# Mutating an antibody Fv against an acidic loop and strand edge of a NADAR family protein

The site on this NADAR family protein, from the Terrabacteria group, posed a mixed chemical problem. It combined a loop bearing adjacent glutamates, a strand with backbone groups available for hydrogen bonding, and helices presenting leucines. A binder had to compensate charged and polar groups for the water it displaced while also accommodating nonpolar surface nearby.

Target sequence: MGRDRSRPLRPDWGEVKEDAMRRALAAKFAAHPDLRVLLLSTGSEEIVENAPGDFYWGAGRDGTGKNRLGALLMELRAALQTGG

Starting antibody Fv: VH: EVQLVQSGAEVKKPGASVKVSCEASGYIFTLYLMNWVRQATGQGPEWMGWMNPGSGDTGYAQKFQGRVTLTGDTSISTAYMELSSLRSEDTAVYYCARGGGVIGNIIIYSPPLWGRGTLVTVSS VL: DIVMTQSPSILSASVGDRVTITCRASQTVGTYLAWYQQKPAEAPKLLIYKASNLQSGVPSRFSGSGSGTEFTLTISSLQPDDFGIYYCQQYLTKLWNFGQGTKVEIK

Structure prediction before any mutation:
């Protein structure tokens, strides 16, 4: 048994990091119907993580962050609207 | 559908108070800030303040600080604006307007949604 | 406090003209900028939200652009129904700020 999933540095670490978060969010919302109702109630509105110190997952102090958490929440919302 | 239904027109004397209601439906009332904006004839819109129905927190425009009180009753999904010590220059149409949503650190940037307005006339 | 400044204050135009109104914010508001149309004795009507998104039911001759501190509202071919006053409004922050208005009137 080698290191089957033990690997060298992945060239696509950004995608792997977001895929992990995507799966965590899906599991959280699957386990909490009240959170699904809240998320769906936002329709198609923009969702932003207000995290002054986090420029990747949040909007950052000056609003220039990537807001990747907000983006993944909007992605999950869209999936729930089509798949229920 | 999302709706904001405001109370009817009011006529008040100087020195009195007025309390305008705004009943919300079609969305989660405690999720979104409620704003109040007024507009006197021939003037631009004037922001008065915001109220968070979930927390009871408020923020007021400096011009109205001390005279305006914004509240909500979550059991009937209704926001209120009370303006005291009325003067003739307070004659205006008063609007409630739903602002953005706030859930912990998450902000929902919703386009502003306005009620139809409540005329308040202050005359002797 | 964010100051919203519209230009021009008054705009005289003819039916069919291309009309452009600008709105400048004293600090960045990102894309959280709305445009309203108001006719005499009526409530403000939302035209554009998030700088460039057309509100449902608004004619496609209306468009918006910009981000940060500089924004424009364009009417590609002015119609008789379009005379009135236009306001910009920032909604990035909890404290809302409106421009002073631009009156579009018949030439």
């Amino acid at each position: 048994m080698g290191r089957d999933r033990s690997r060298p540095l992945r060239p696509d670490w950004g995608e792997v990091k977001e895929d992990a978060m995507r799966r965590a969010l899906a599991a959280k919302f699957a386990a909490h119907p009240d959170l699904r109702v809240l998320l769906l109630s936002t329709g198609s509105e923009e969702i932003v993580e207000n995290a002054p110190g986090d420029f990747y997952w949040g909007a950052g102090r000056d609003g220039t962050g990537k807001n990747r958490l907000g983006a993944l929440l909007m992605e999950l919302r869209a999936a729930l609207q089509t798949g229920g | 559908e999302v709706q904001l239904v405001q109370s009817g027109a009011e006529v008040k004397k100087p020195g009195a108070s007025v309390k305008v209601s705004c009943e919300a439906s079609g969305y989660i009332f405690t999720l979104y800030l409620m704003n109040w904006v007024r507009q006197a004839t021939g003037q631009g819109p004037e922001w008065m303040g915001w109220m968070n129905p979930g927390s009871g927190d408020t923020g007021y425009a400096q011009k109205f600080q001390g005279r305006v009180t914004l509240t909500g009753d979550t059991s009937i999904s209704t926001a209120y604006m009370e303006l005291s010590s009325l003067r003739s220059e307070d004659t205006a149409v008063y609007y409630c307007a739903r602002g953005g949503g706030v859930i912990g650190n998450i902000i929902i940037y919703s386009p502003p949604l306005w009620g139809r307005g409540t005329l308040v006339t202050v005359s002797s | 406090d964010i100051v919203m400044t519209q230009s021009p204050s008054i705009l005289s135009a003819s039916v069919g003209d291309r009309v452009t109104i600008t709105c400048r914010a004293s600090q960045t508001v990102g894309t959280y900028l709305a445009w309203y149309q108001q006719k005499p004795a009526e409530a403000p009507k939302l035209l554009i939200y998030k700088a460039s998104n057309l509100q449902s039911g608004v004619p496609s001759r209306f468009s918006g652009s910009g981000s940060g501190t500089e924004f424009t509202l364009t009417i590609s071919s002015l119609q008789p129904d379009d005379f009135g006053i236009y306001y910009c409004q920032q909604y990035l922050t909890k404290l809302w700020n409106f421009g002073q208005g631009t009156k579009v009137e018949i030439k």

All structures and changes in binding described here were predicted by computation, and none was measured. Antibody residues carry the prefix HC (heavy chain) or LC (light chain) and are numbered sequentially along each chain; residues without a prefix belong to the target.

In the starting model, CDR-H3 ran alongside the target strand, with HC Asn105, HC Ile107 and HC Tyr109 forming backbone hydrogen bonds to Asn50, Val48 and Glu46, respectively. HC Tyr32, HC Arg98 and HC Ser110 converged on Glu45, while LC Tyr32 and LC Lys50 met Glu46. Each variant was built from, and compared with, the best design at that point, termed the template.

## 1. LC Y32L

After LC Y32L, the binder showed a large predicted loss in affinity relative to the template, which was retained. In CDR-L1, LC Tyr32 had rested against Glu46 and hydrogen-bonded to it. Leucine offers a carboxylate no polar partner, a plausible cost, but the variant could not be placed reliably on the target.

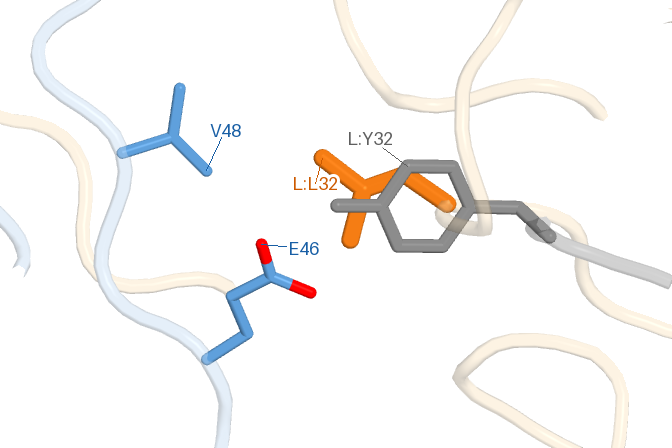
LC Y32L beside target Glu46 and Val48, with the old side chain in gray, the new one in orange and target residues in blue. Throughout, dashed lines are the polar contacts of just the one model drawn; only those that persist from model to model count as bonds in the text.

## 2. HC I108G and HC Y109A

Together, HC I108G and HC Y109A seemed to hurt predicted binding severely and were discarded. In CDR-H3, HC Ile108 had lain against Thr42, Glu45 and Ile47, and HC Tyr109 against Val48. Truncation presumably removed this packing, and glycine may have loosened the loop. No dependable complex emerged, and neither mutation could be blamed individually.

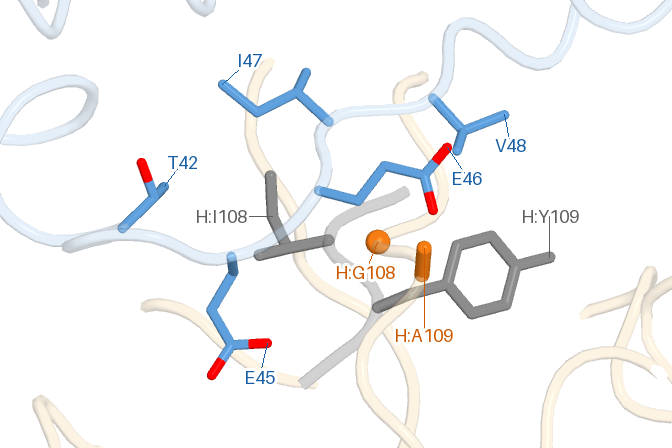
HC I108G and HC Y109A with target Thr42, Glu45, Glu46, Ile47 and Val48.

## 3. HC I107V and HC P111Y

With HC I107V and HC P111Y, modelled engagement of the target waned, so the template stood. HC Ile107 had packed against Asn50, whereas HC Pro111 had only grazed Glu45. Exchanging a rigid proline for a bulky tyrosine might have reshaped CDR-H3, but the binding geometry was uncertain and this variant did not separate the two effects.

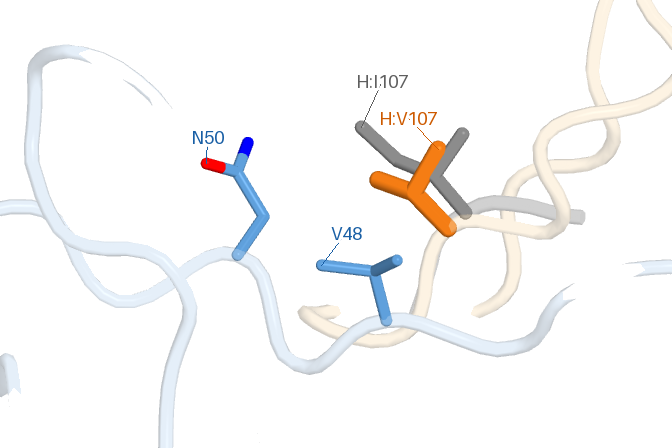
HC I107V with target Val48 and Asn50.

## 4. HC Y109F and LC Y32F

Computationally, the binder carrying HC Y109F and LC Y32F bound much less favorably than the template and was set aside. Both rings remained, but their hydroxyls were removed. Losing the hydrogen bond from LC Tyr32 to Glu46 was one possible cause, since HC Tyr109 had bonded to that residue through its backbone. With paired mutations and no trustworthy pose, this remained an inference.

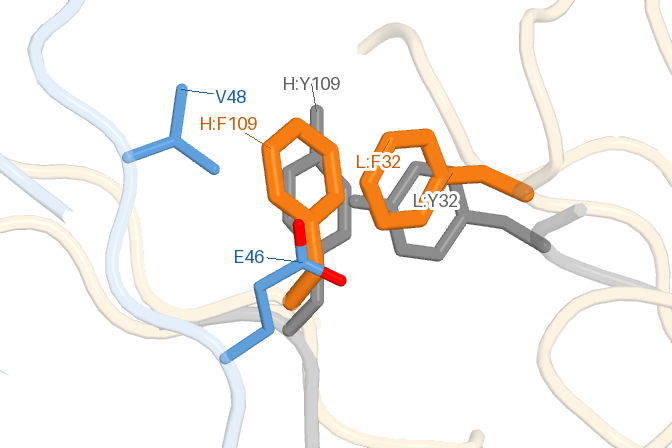
HC Y109F and LC Y32F with target Glu46 and Val48.

## 5. HC Y32F

After HC Y32F, predicted affinity fell far below that of the template, and the tyrosine was kept. This CDR-H1 residue had hydrogen-bonded to Glu45. Although the variant's placement was unresolved, phenylalanine lacks only the hydroxyl, suggesting that the carboxylate needed a donor here and that a ring alone was insufficient.

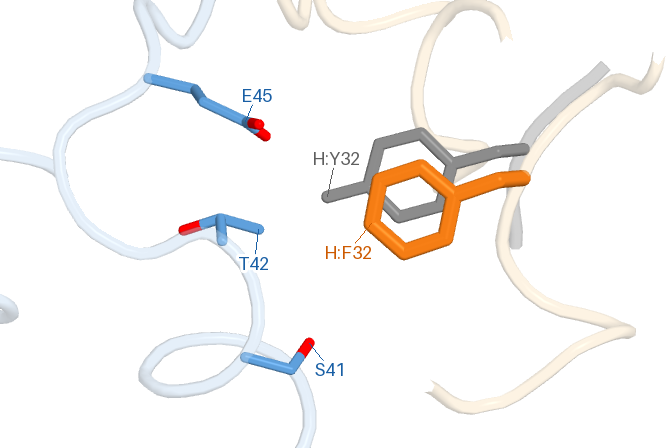
HC Y32F, superimposed on the earlier design's pose, with target Ser41, Thr42 and Glu45.

## 6. HC G100H and HC Y109R

The combination of HC G100H and HC Y109R appeared to help predicted binding and became the template. HC Arg109 preserved the backbone bond to Glu46 and the contact with Val48, and added packing against Glu46. Its positive charge plausibly suited the acidic loop. HC position 100 made no persistent contact before or after, but elsewhere in CDR-H3, HC Ile103 now reached Leu38. Either mutation could have contributed.

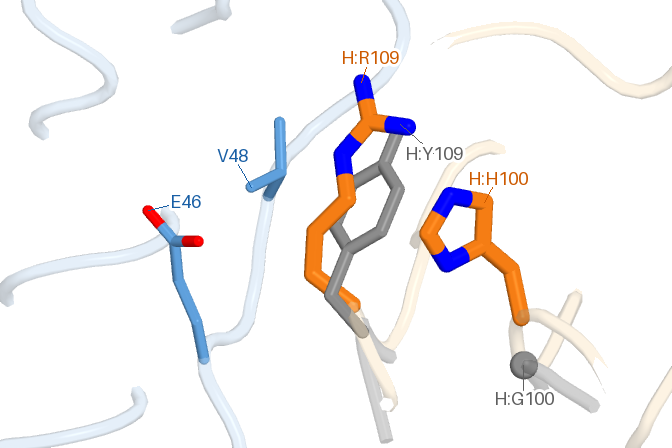
HC Y109R and HC G100H with target Glu46 and Val48.

## 7. HC D57E

Computed engagement of the target by the HC D57E variant persisted essentially unchanged, and the mutation was not adopted. Neither aspartate nor the longer glutamate maintained a target contact from this CDR-H2 position, consistent with a conservative exchange outside the interface.

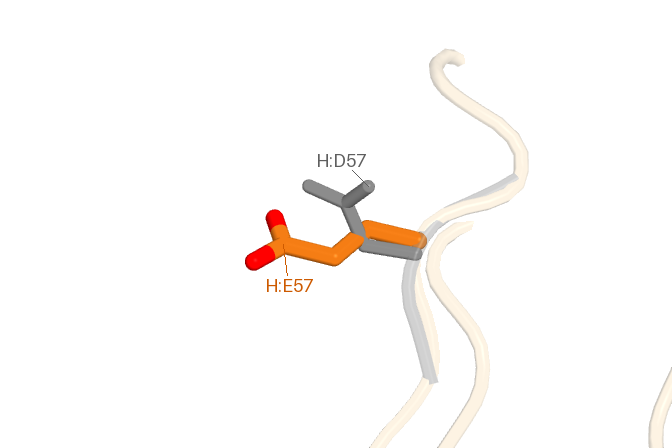
HC D57E, with no target residue near enough to be drawn.

## 8. HC I107K

In the calculations, the binder carrying HC I107K compared very unfavorably with the template and was rejected. Lysine retained both the backbone bond to Val48 and the packing against Asn50, so the contacts did not explain the loss. Possibly a β-branched residue better supported the extended backbone, or the charge was costly to shield from water.

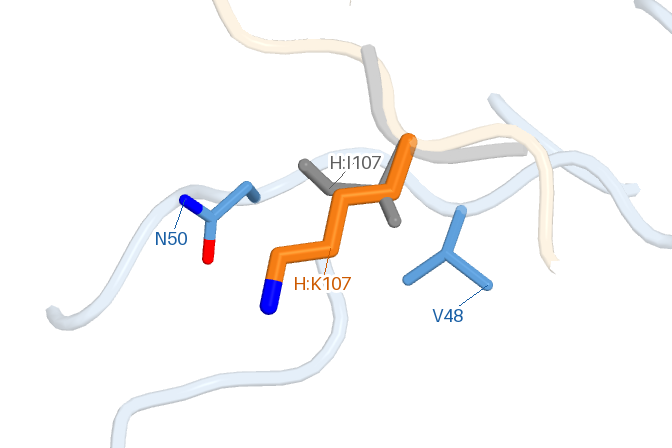
HC I107K with target Val48 and Asn50.

## 9. HC G54N

After HC G54N, the binder showed approximate parity in predicted affinity with the template, which stayed in place. Neither glycine nor asparagine engaged the target consistently from this part of CDR-H2, so the added amide apparently found no partner there.

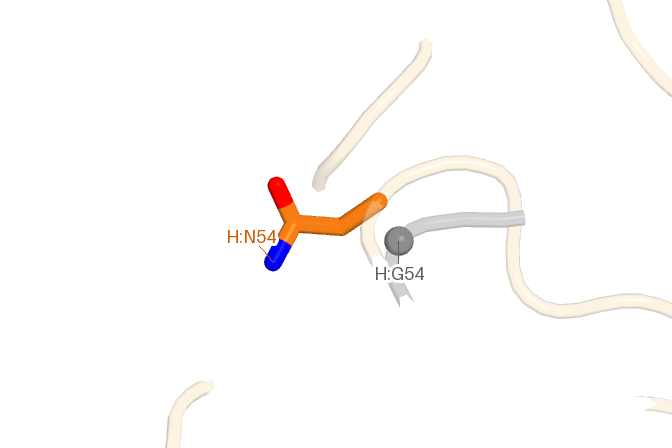
HC G54N, with no target residue within drawing range.

## 10. HC I108V and HC S110N

Pairing HC I108V with HC S110N seemed to damage modelled binding greatly, and neither was carried forward. Valine shortened the side chain that had fitted against Thr42, Glu45 and Ile47, while asparagine replaced the small hydroxyl donor to Glu45 with a larger amide. Either could have disturbed a close fit, but no reliable structure was obtained to show how.

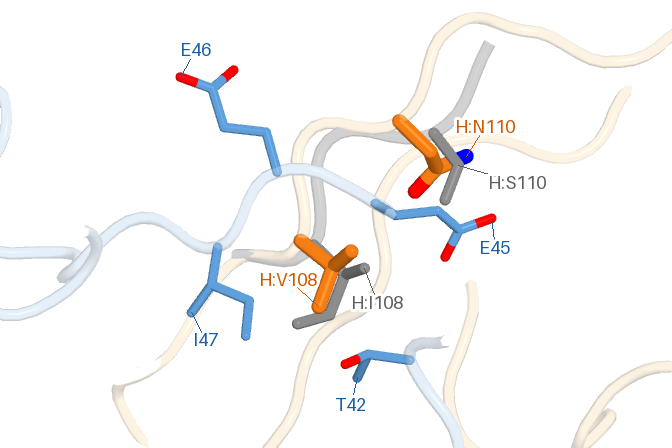
HC I108V and HC S110N with target Thr42, Glu45, Glu46 and Ile47.

## 11. HC I108Q and HC R109F

With HC I108Q and HC R109F, predicted engagement waned sharply, leaving the template unchanged. Glutamine put a polar amide where isoleucine had packed, and phenylalanine removed the positive charge beside Glu46. The new contacts could not be established. Every variant altering HC Ile108 had fared poorly, though always with a second mutation present.

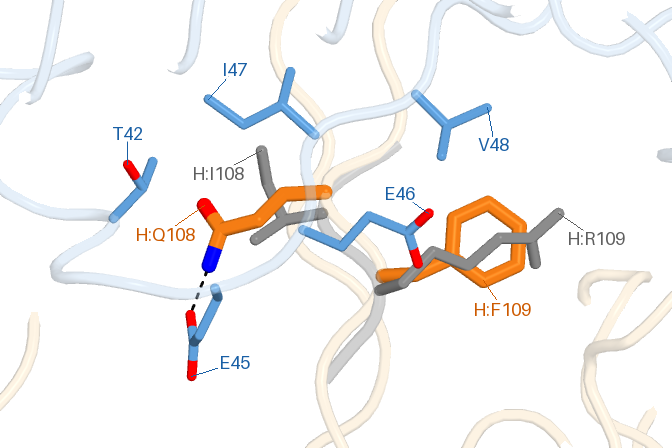
HC I108Q and HC R109F with target Thr42, Glu45, Glu46, Ile47 and Val48.

## 12. LC Y32K

Computationally, the binder carrying LC Y32K bound comparably to the template, which kept its tyrosine. A salt bridge to Glu46 replaced the hydrogen bond. The contrast with leucine suggested that this position accepted quite different shapes if they ended in a polar group, although the two were tested on different templates.

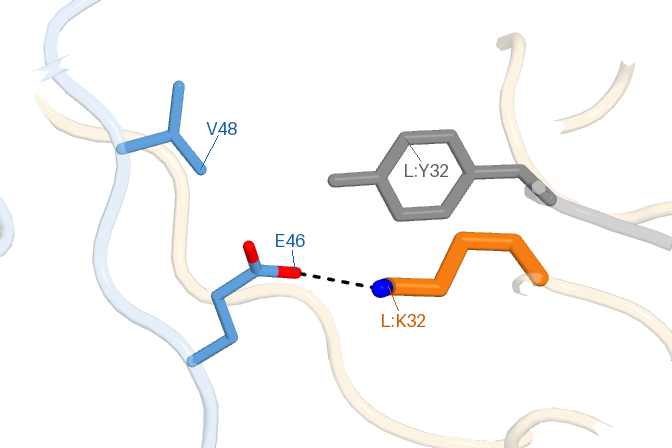
LC Y32K with target Glu46 and Val48.

## 13. LC T93P

LC T93P appeared to improve predicted binding and entered the template. Neither residue at this CDR-L3 position held a target contact. Elsewhere, HC Tyr32 gained packing against Glu45 and HC Arg109 formed a salt bridge with Glu46, while LC Tyr32 lost its hydrogen bond to Glu46. That bond was evidently dispensable in this setting. Proline may have acted indirectly by restricting its loop and shifting neighboring residues.

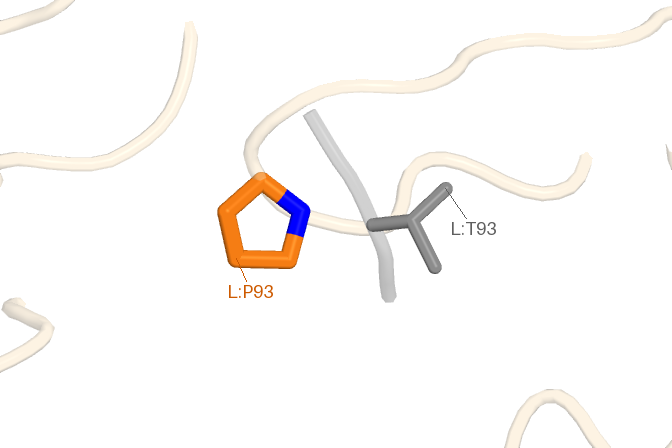
LC T93P, with the old binder superimposed on the new pose and no target residue close enough to be drawn.

## 14. HC I103Y

Modelled engagement of the target by the HC I103Y variant intensified, making it the new template. Isoleucine had touched Leu38, whereas tyrosine spanned both Leu35 and Leu38. The broad ring probably covered this nonpolar helical surface more fully, outweighing the accompanying loss of contact between HC Ile108 and Ile47.

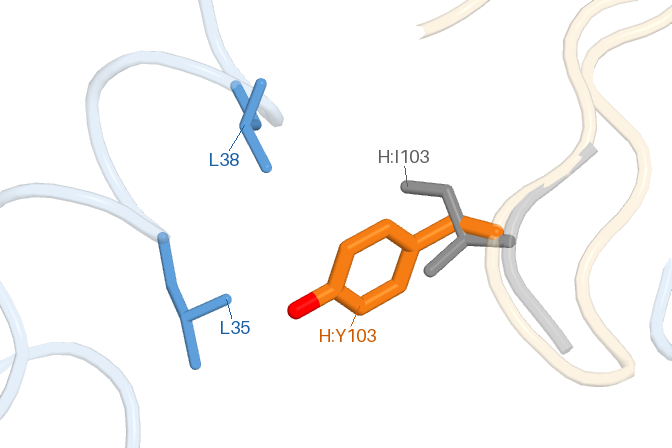
HC I103Y with target Leu35 and Leu38.

## 15. HC I107V

The binder carrying HC I107V alone was computed to bind about as well as the template, and isoleucine was retained. Valine kept the backbone bond to Val48 but no longer packed against Asn50. Since lysine had kept both and fared badly, nonpolar, β-branched character seemed more important than that packing. The result also implicated HC P111Y in variant 3, albeit on an earlier template.

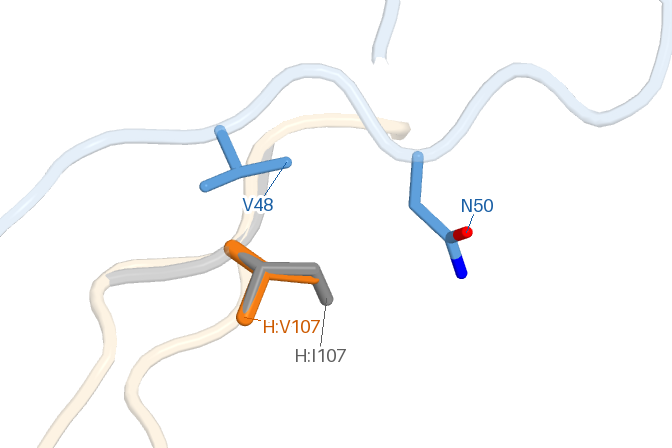
HC I107V with target Val48 and Asn50.

## 16. HC R109V

After HC R109V, expected affinity was roughly level with that of the template, which kept arginine. Valine lost the salt bridge but preserved the backbone bond to Glu46 and the packing against Glu46 and Val48. Positive charge thus appeared unnecessary here, cautioning against a purely electrostatic reading of variant 6. Valine's preference for extended conformations may have compensated.

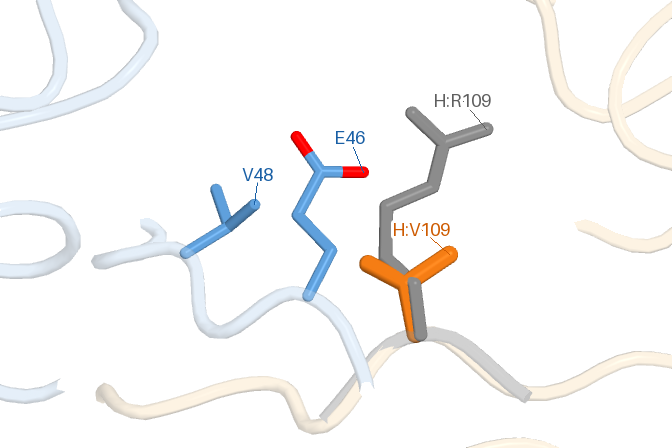
HC R109V with target Glu46 and Val48.

## 17. HC Y103Q

HC Y103Q seemed to weaken predicted binding and was dropped. The contacts with Leu35 and Leu38 disappeared, and glutamine formed no lasting replacements. A flexible, polar side chain was presumably a poor match for the leucines, in line with the benefit of a large ring at this position.

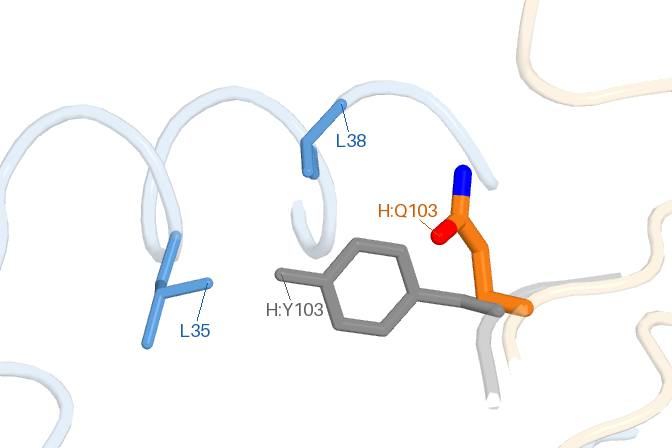
HC Y103Q with target Leu35 and Leu38.

## 18. HC Y32S

Predicted engagement by the HC Y32S variant declined steeply, and the template was kept. Serine reproduced neither the hydrogen bond nor the packing with Glu45, which also lost its salt bridge to HC Arg98 and its hydrogen bond to HC Ser110. Together with the phenylalanine result, this suggested that the network depended on a hydroxyl held at the reach of a tyrosine ring.

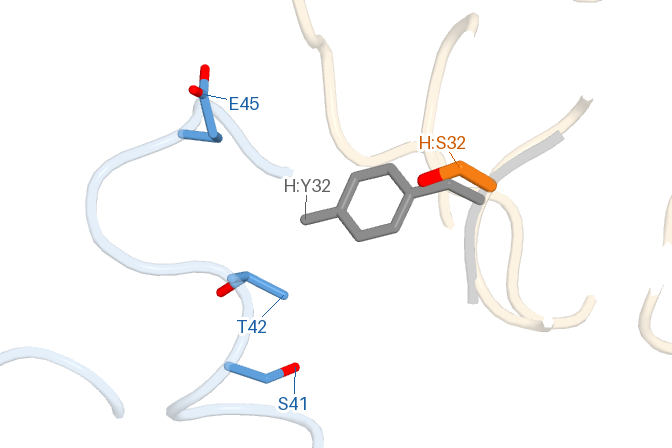
HC Y32S with target Ser41, Thr42 and Glu45.

## Final design and target preferences

The best design was variant 14, which carried HC G100H, HC I103Y, HC Y109R and LC T93P. It was predicted to bind far better than the starting Fv, and its interface was modelled with confidence.

Final sequence: VH: EVQLVQSGAEVKKPGASVKVSCEASGYIFTLYLMNWVRQATGQGPEWMGWMNPGSGDTGYAQKFQGRVTLTGDTSISTAYMELSSLRSEDTAVYYCARGHGVYGNIIIRSPPLWGRGTLVTVSS VL: DIVMTQSPSILSASVGDRVTITCRASQTVGTYLAWYQQKPAEAPKLLIYKASNLQSGVPSRFSGSGSGTEFTLTISSLQPDDFGIYYCQQYLPKLWNFGQGTKVEIK

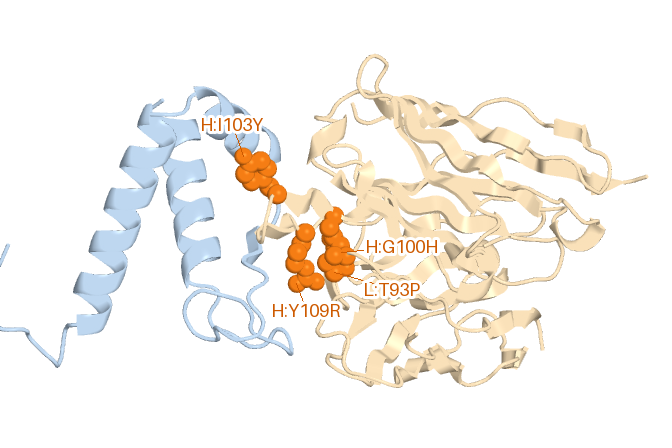
The whole final complex, with the target in pale blue, the binder in pale orange and side chains differing from the start as orange spheres.

The predictions favored an extended CDR-H3 paired with the target backbone through HC positions 105, 107 and 109. Isoleucine or valine suited HC position 107, and arginine or valine suited HC position 109. They also favored surrounding Glu45 with HC Tyr32, HC Arg98 and HC Ser110, of which only the tyrosine was tested alone. Glu46 accepted more varied polar or cationic partners alongside LC Lys50. Leu35 and Leu38 were best covered by tyrosine at HC position 103, and LC Pro93 appeared to help from outside the interface.

The predictions disfavored shortening HC Tyr32 or removing its hydroxyl, as well as lysine at HC position 107, glutamine at HC position 103 and leucine at LC position 32. On the weaker evidence of paired mutations, they also favored leaving HC Ile108, HC Ser110 and HC Pro111 intact.